Engineer: The target is PTS lactose/cellobiose transporter subunit IIA: MDEKNYEKAFQLIMNAGNSKSASVMAQEAAKKFDFDQADQHLKDAELEMRKAHQCQIDMIQQEAQGTPVEVNIILVHAQDHLTMAMMAMEQARELIEVYRILHKLMKQGEF

The starting nanobody is: QVQLQESGGGSVQAGGSLRLSCVASGSTSGIKWMDWYRQAPGKQRELVAGITRTGSIYYGDFVKGRFTISRDNAKNTVYLQMDSLKPEDTAVYYCAAFAKSSGGGLITYWGHGTQVTVSS

Backbone model:
Amino acid sequence: MDEKNYEKAFQLIMNAGNSKSASVMAQEAAKKFDFDQADQHLKDAELEMRKAHQCQIDMIQQEAQGTPVEVNIILVHAQDHLTMAMMAMEQARELIEVYRILHKLMKQGEF
Amino acid sequence: QVQLQESGGGSVQAGGSLRLSCVASGSTSGIKWMDWYRQAPGKQRELVAGITRTGSIYYGDFVKGRFTISRDNAKNTVYLQMDSLKPEDTAVYYCAAFAKSSGGGLITYWGHGTQVTVSS
């Protein structure tokens, strides 16, 4: 069992989780029409997603330089976290745009 | 689907400067961020700098302060300005683009690399 691969898989899961949390916080901020905070949270989500993907790059590079990486349940689980975090980030981006449009319409309509 | 073309590598004396360029073509709308990596002989490939879709910039710890990444969105081009070059900066420098695949996953596209050689 390759200890370095487990470390990278756990680090990937942590960074993906941080990215997903930032995406949720971006949506919550946009729901309150706080677009400065929403934009900042989305930037944080992007940076955490990049860190999660770096772990995947490192594992691929390690395989290319040595013994092939054995696929196991922990590695598969880590990839699921990466995919879920990416989907959450894309959803947050779209929802922020929707709330921006809604906010503009509310101001123009002067309820 | 994304093609990356690097340019600007070469030989320079210690203390000199080089500017690398990476032009992305093809299906570029899905790119989430673009990075520069480097690999010296016998060493692992390491992050030099990157820039996200929203413009957030990050650097590898060892090169922060000497290198500057920038982007021209109209040309789909990312630049790496390398100043105060040292012999230990000698490596092949790779452009990478991190993008969403048609299947929903994230894919890294790599350029072929450009050699940077810094002589003492």
């Amino acid at each position: 069992m390759d200890e370095k691969n487990y470390e990278k898989a756990f680090q990937l899961i942590m960074n993906a989780g941080n990215s997903k949390s930032a995406s949720v916080m971006a949506q919550e901020a946009a729901k309150k029409f706080d677009f400065d905070q929403a934009d900042q949270h989305l930037k944080d989500a992007e940076l955490e997603m990049r860190k999660a993907h770096q772990c995947q790059i490192d594992m691929i590079q390690q395989e290319a330089q040595g013994t092939p990486v054995e696929v196991n349940i922990i590695l598969v689980h880590a990839q699921d976290h990466l995919t879920m975090a990416m989907m959450a980030m894309e959803q947050a981006r779209e929802l922020i745009e929707v709330y921006r449009i809604l906010h503009k319409l509310m101001k123009q309509g002067e309820f | 689907q994304v093609q990356l073309q690097e340019s600007g590598g070469g030989s320079v004396q210690a203390g000199g400067s080089l500017r690398l360029s990476c032009v992305a073509s093809g299906s570029t709308s899905g790119i989430k961020w673009m990075d520069w990596y480097r690999q010296a002989p016998g060493k692992q490939r390491e992050l030099v700098a990157g820039i996200t879709r929203t413009g957030s910039i990050y650097y590898g710890d060892f090169v922060k302060g000497r290198f500057t990444i920038s982007r021209d969105n109209a040309k789909n081009t990312v630049y790496l300005q390398m100043d105060s070059l040292k012999p230990e900066d000698t490596a092949v420098y790779y452009c990478a683009a991190f993008a969403k695949s048609s299947g929903g996953g994230l894919i890294t596209y790599w350029g072929h690399g450009t050699q940077v050689t810094v002589s003492s």

Analyst: Every structure and binding outcome here is predicted by computation rather than measured.

Engineer: Numbering sequentially along each chain, the first round is K32N in the binder's CDR1. Lys32 forms a salt bridge with target Glu90 and sits near target Arg93. What happens?

Analyst: The modelled interaction gets stronger, and this design becomes the reference, the one we build on and compare against. Asn32 hydrogen-bonds to both Glu90 and Arg93. A neutral amide probably suits this mixed-charge patch because it avoids lysine's repulsion from the arginine.

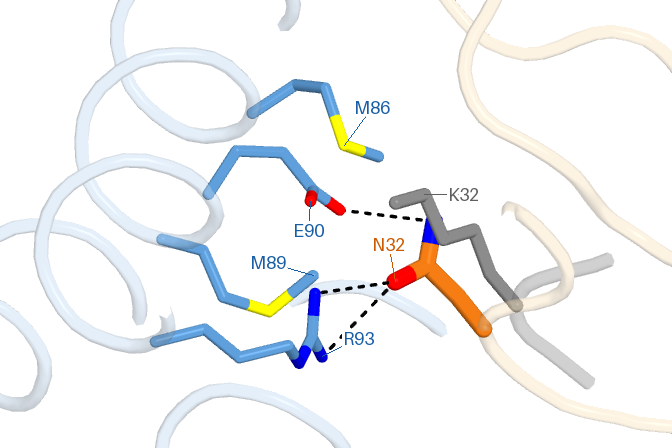
K32N is shown near target Glu90 and Arg93, with the old side chain gray, the new one orange and target residues blue. In every panel, a dashed line is a polar contact in that particular model; the description keeps to bonds found in a majority of the models.

Engineer: In CDR2, Thr54 touches target Leu42 and Lys43 and hydrogen-bonds to Glu46 through both backbone and side chain. How does T54Y fare?

Analyst: It ranks lower and is dropped. No reliable binding arrangement emerges, so I can only infer that the large ring fails to replace threonine's short-range bond to Glu46.

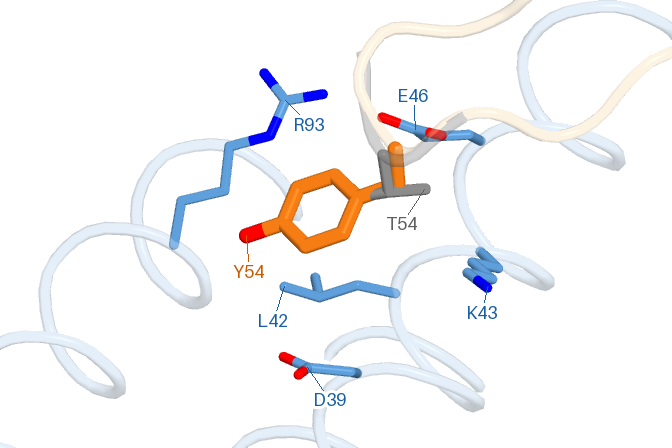
T54Y is shown with target Leu42, Lys43, Glu46 and Arg93.

Engineer: Nearby, binder Ser56 rests against target Leu47. What about S56N?

Analyst: It scores level with the reference, so serine stays. Asn56 keeps the Leu47 contact and hydrogen-bonds to target Glu46 and the Lys43 backbone, while binder Asp35 gains a salt bridge to target Arg50. The contacts don't explain why these additions bring no benefit.

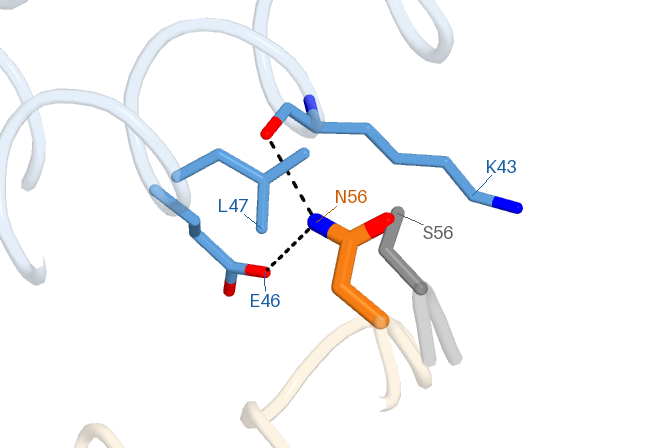
S56N is shown beside target Lys43, Glu46 and Leu47.

Engineer: Thr52, also in CDR2, lies against target Glu46 and hydrogen-bonds to it. What does T52H do?

Analyst: It makes a far poorer predicted binder, and Thr52 is retained. The nanobody can't be placed with confidence. Histidine's ring may be too bulky to reproduce the bond made by the small hydroxyl.

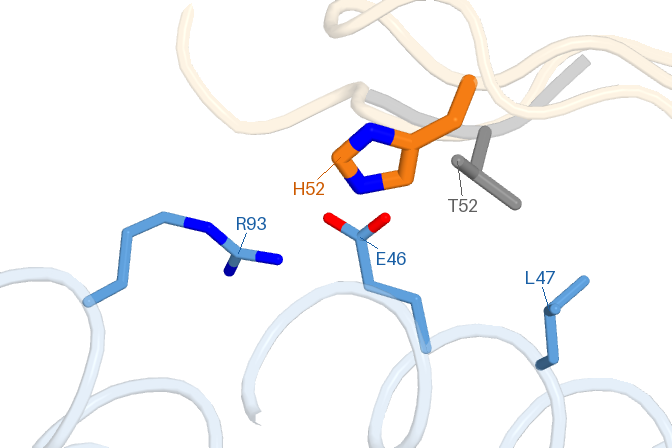
T52H is laid onto the earlier design's pose, near target Glu46, Leu47 and Arg93.

Engineer: Asp35 in CDR1 has no consistent target contact in the reference. How does D35E compare?

Analyst: It scores far below, so we keep aspartate. There is no dependable pose, and the reference's contacts don't account for the drop. Since Asp35 reaches target Arg50 in the S56N model, one possibility is that this spot accepts the charge but has no room for an extra methylene.

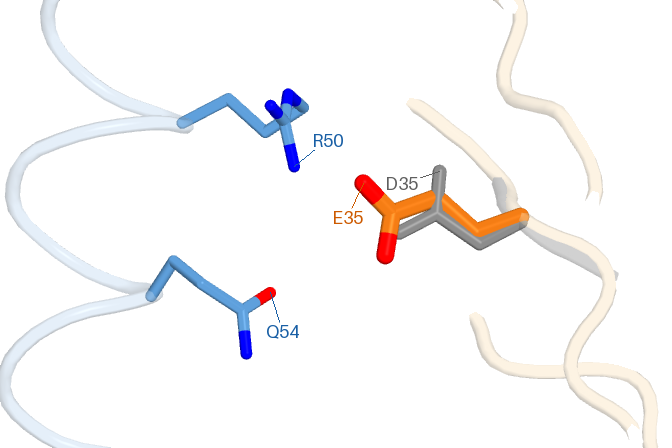
D35E is overlaid on the earlier pose, with target Arg50 and Gln54.

Engineer: Trp33 in CDR1 sits on Met49, Arg50 and His53 of a target helix. What comes of W33F?

Analyst: That is a better predicted binder and becomes the reference. Phe33 touches the same residues, binder Phe98 now reaches target Met49 and Met86, and binder Asn32 also meets Met86, though binder Leu106 loses His53. The smaller aromatic ring may let neighbouring side chains settle closer.

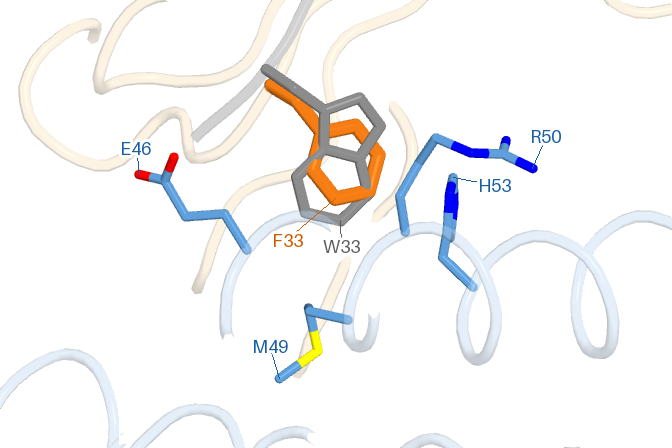
W33F is shown against target Met49, Arg50 and His53.

Engineer: Arg53 in CDR2 touches target Arg93, putting two positive charges together. And R53F?

Analyst: The ranking is essentially unchanged, and Arg53 stays. Phe53 still lies against Arg93, and binder Asn32 picks up a hydrogen bond to target Glu90, which comes and goes between models. This particular repulsion seems to cost little.

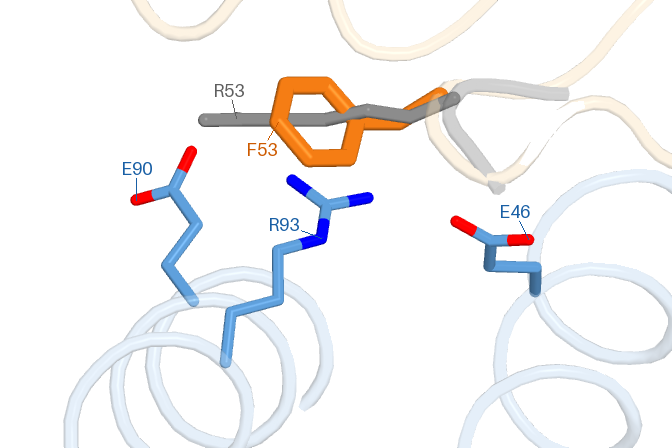
R53F is shown with target Glu46, Glu90 and Arg93.

Engineer: In CDR3, Leu106 contacts target Leu82 and Met86. Where does L106A land?

Analyst: About even with the reference, so it isn't adopted. Ala106 touches both residues, and other contacts shift: binder Phe98 reaches Leu82, binder Lys100 reaches Met86, and binder Asn32 trades Met86 for target Met89. Neighbours may make up for the lost bulk.

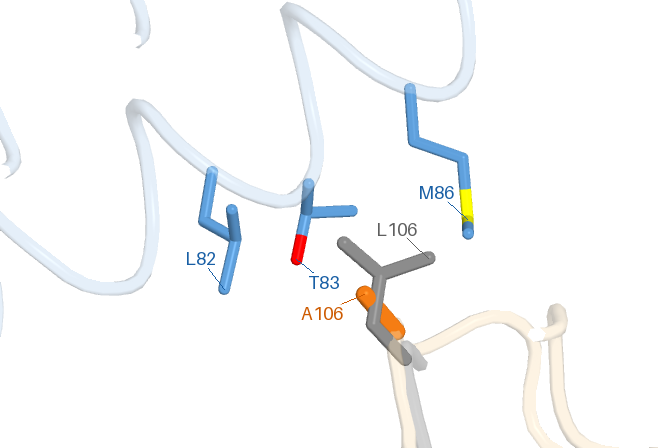
L106A is shown beside target Leu82, Thr83 and Met86.

Engineer: Suppose F33A and L106N come together. Phe33 covers target Met49, Arg50 and His53, while Leu106 meets target Leu82 and Met86.

Analyst: The modelled interaction gets much weaker, and neither mutation is kept. No trustworthy pose remains. Both remove hydrophobic surface, which is a plausible cause, but this round can't divide the blame.

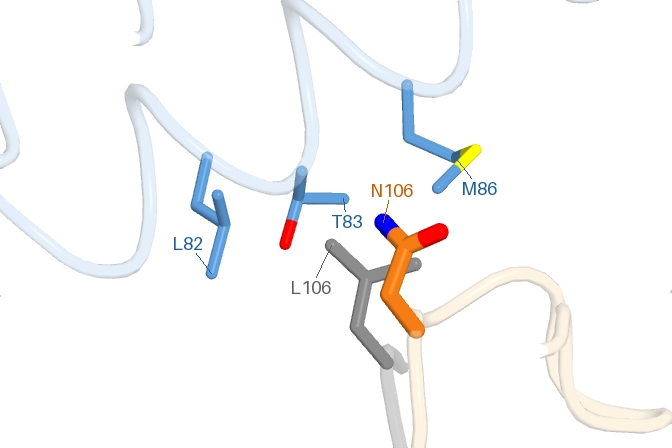
L106N is placed on the earlier pose, near target Leu82, Thr83 and Met86.

Engineer: What about N32Y with F33P? Asn32 touches target Met86 and hydrogen-bonds to Arg93, and Phe33 has its contacts with target Met49, Arg50 and His53.

Analyst: The pair ranks far lower and is discarded. Its placement on the target is uncertain. Proline removes the aromatic ring and constrains the loop, while tyrosine adds bulk, so from this round alone either could be responsible.

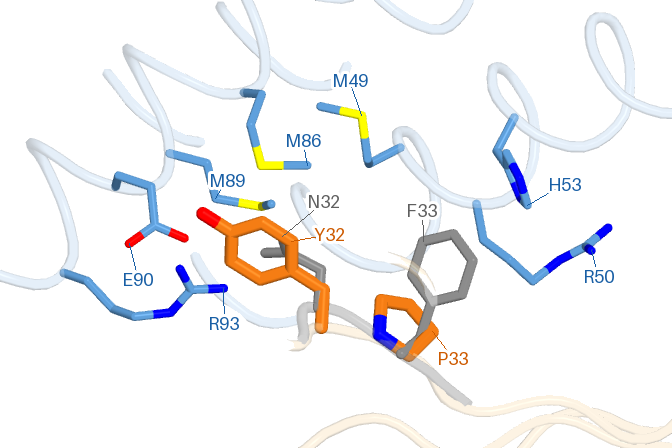
N32Y and F33P are laid onto the earlier pose, with target Met49, Arg50, His53, Met86 and Arg93.

Engineer: And F33E alone, replacing the ring that lies on target Met49, Arg50 and His53?

Analyst: It scores far below the reference, so Phe33 stays. Again there is no convincing pose. Although glutamate could in principle pair with Arg50, this site appears to need a broad nonpolar face against the helix.

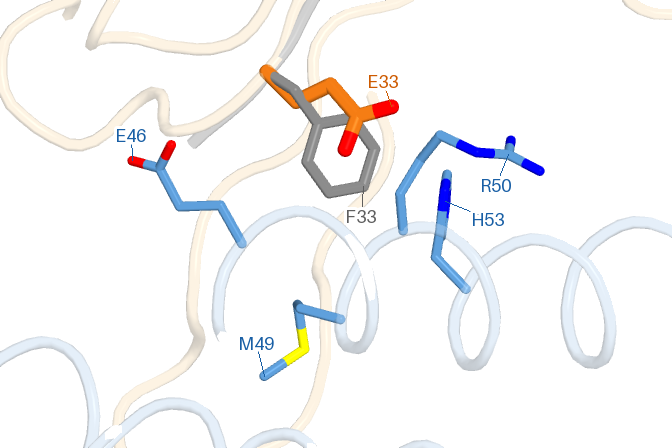
F33E is overlaid on the earlier pose, beside target Glu46, Met49, Arg50 and His53.

Engineer: How does N32Y do by itself, given Asn32's contact with target Met86 and its bond to Arg93?

Analyst: It ranks about the same, and we keep Asn32. Tyr32 lies along target Met86, Met89 and Glu90 and hydrogen-bonds to Glu90, but losses elsewhere include binder Lys100's salt bridge to that glutamate. Gains and losses may cancel. This also points to proline as the main problem in the N32Y and F33P pair.

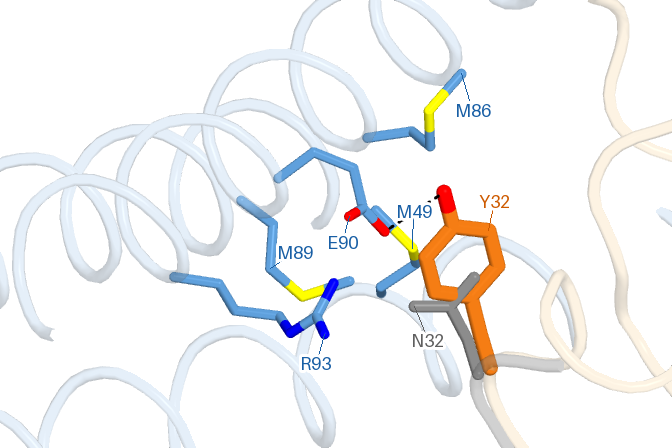
N32Y is shown among target Met86, Met89, Glu90 and Arg93.

Engineer: In the current reference, Thr54 touches target Leu42 and still bonds to Glu46 through backbone and side chain. What does T54Y do here?

Analyst: It is again a poorer predicted binder and is set aside. Tyr54 keeps the backbone bond and hydrogen-bonds to target Arg93, but the side-chain bond to Glu46 disappears, as does binder Asn32's bond to Arg93. The new bond apparently doesn't repay those losses.

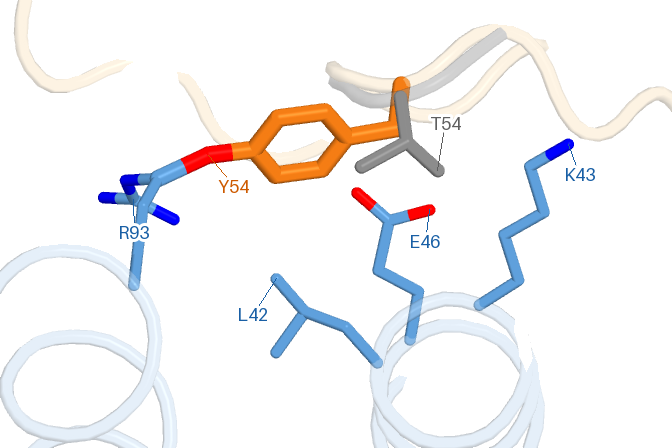
T54Y is shown near target Leu42, Lys43, Glu46 and Arg93.

Engineer: Take K100R with L106A, both in CDR3. Lys100 forms a salt bridge with target Glu90, and Leu106 rests on target Leu82 and Met86.

Analyst: The pair ranks higher and becomes the reference. Arg100 keeps the salt bridge and also lies against target Met86 and Met87. Ala106 retains leucine's partners, and backbone hydrogen bonds now link it to target Gln56, Gln79 and Thr83.

Arginine's broader surface and alanine's small size may together seat the loop more closely. L106A alone makes no difference, which suggests that K100R matters, but we can't tell whether it would suffice without the alanine.

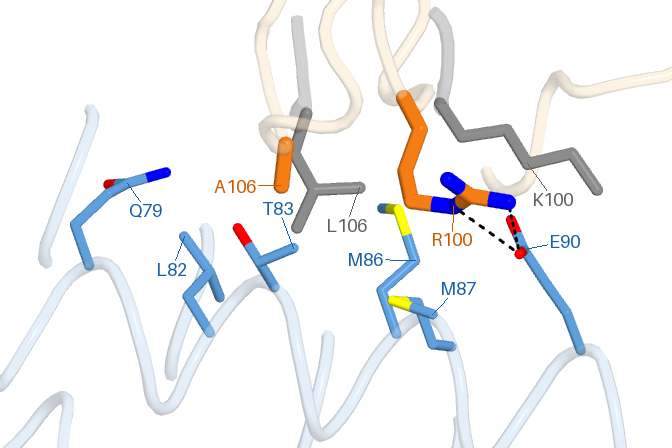
K100R and L106A are shown with target Gln79, Leu82, Thr83, Met86, Met87 and Glu90.

Engineer: Ile51 in CDR2 makes no lasting contact with the target. What is the effect of I51V?

Analyst: The modelled interaction holds steady, and the reference stands. Val51 only grazes target Arg50, so trimming a methyl group here probably leaves the interface much as it is.

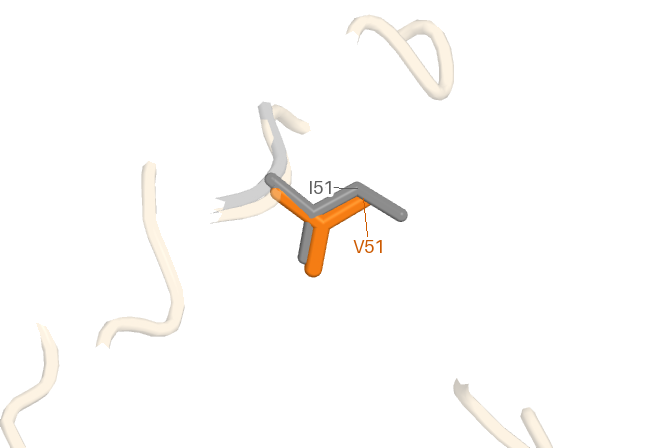
I51V is shown with no target residue close enough to draw.

Engineer: Phe98 in CDR3 touches target Met49, His53, Leu82 and Met86. How about F98M?

Analyst: It scores below the reference and isn't carried forward. Met98 loses Met49 while keeping the others, and binder Ala106 loses its backbone bond to target Gln56. The rigid ring probably spans these two helical stretches better than a flexible chain.

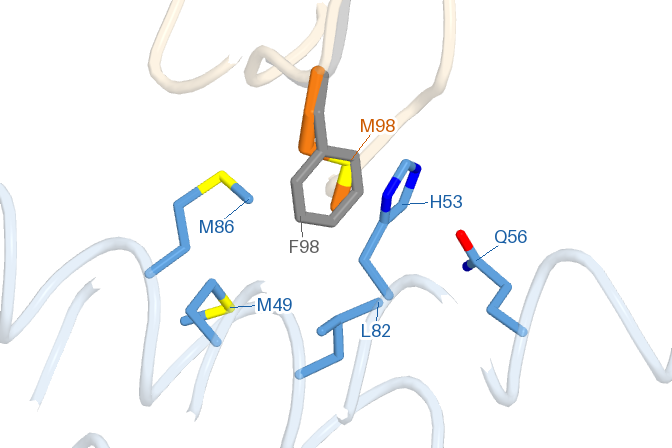
F98M is shown among target Met49, His53, Gln56, Leu82 and Met86.

Engineer: Back at binder Thr52, with its hydrogen bond to target Glu46, what does T52D give?

Analyst: A much weaker modelled interaction, so threonine stays. Asp52 forms a salt bridge with target Arg50, but it also puts a negative charge beside Glu46 in place of the hydrogen bond. That penalty likely outweighs the bridge. Together with T52H, this suggests a need for a small, neutral hydrogen-bond donor.

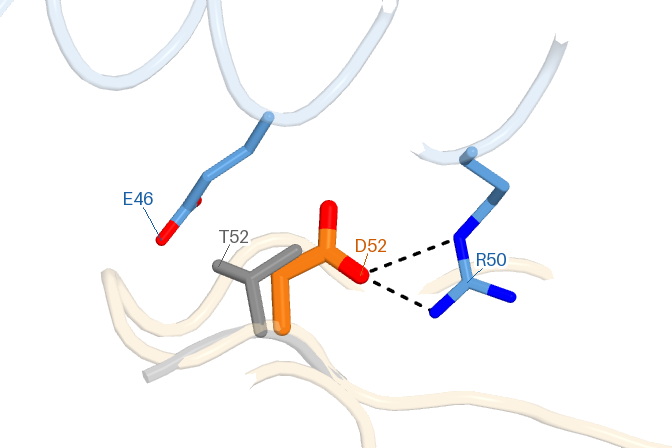
T52D is shown with target Glu46 and Arg50.

Engineer: Binder Ser56 now only brushes target Lys43 and Glu46. How does S56I compare?

Analyst: It ranks alongside the reference and isn't kept. Ile56 rests against target Lys43 and Leu47. As with asparagine, the added contact brings no gain, suggesting that this position contributes little.

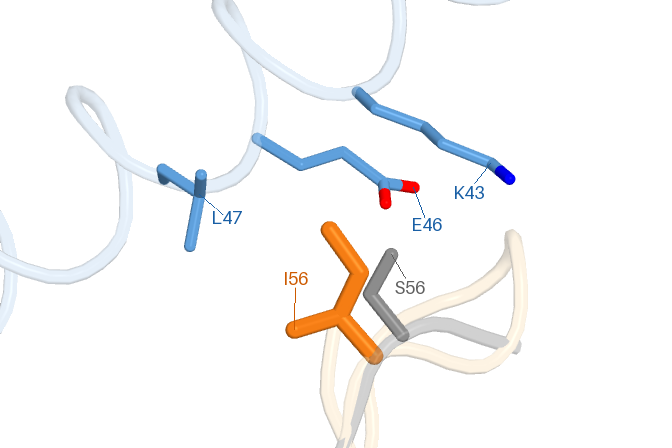
S56I is shown beside target Lys43, Glu46 and Leu47.

Engineer: Which design comes out best overall?

Analyst: The one carrying K32N, W33F, K100R and L106A. It is a far better predicted binder than the starting nanobody, though confidence in its modelled interface is moderate. Its sequence is: QVQLQESGGGSVQAGGSLRLSCVASGSTSGINFMDWYRQAPGKQRELVAGITRTGSIYYGDFVKGRFTISRDNAKNTVYLQMDSLKPEDTAVYYCAAFARSSGGGAITYWGHGTQVTVSS

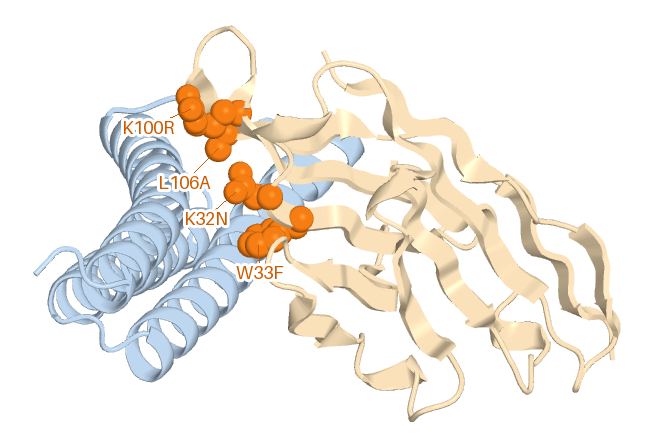
The whole final complex is shown with the target pale blue, the binder pale orange and the side chains that differ from the start as orange spheres.

Engineer: So what does this target want from a binder?

Analyst: The predictions favor aromatic rings against its helices. Binder Phe33 covers target Glu46, Met49 and Arg50 in the final model, and binder Phe98 bridges target Met49 and His53 to Leu82 and Met86. Phenylalanine ranks above tryptophan at 33 and above methionine at 98.

Around those rings, they favor small hydroxyl side chains at binder 52 and 54, bonding to target Glu46, and a neutral hydrogen-bonding residue at binder 32, facing target Glu90 and Arg93. In CDR3, they favor Arg100 together with Ala106, combining a salt bridge to target Glu90 with backbone bonds to the helices. Binder Tyr37, Gln44 and Arg45 add framework contacts to target glutamines, though no round tests them. Binder positions 51, 53 and 56 tolerate the substitutions tried.

The predictions argue against losing the ring at binder 33 or 98, putting bulky rings at 52 or 54, placing a negative charge at 52 beside target Glu46, or lengthening binder Asp35, which pairs with target Arg50 in the final model.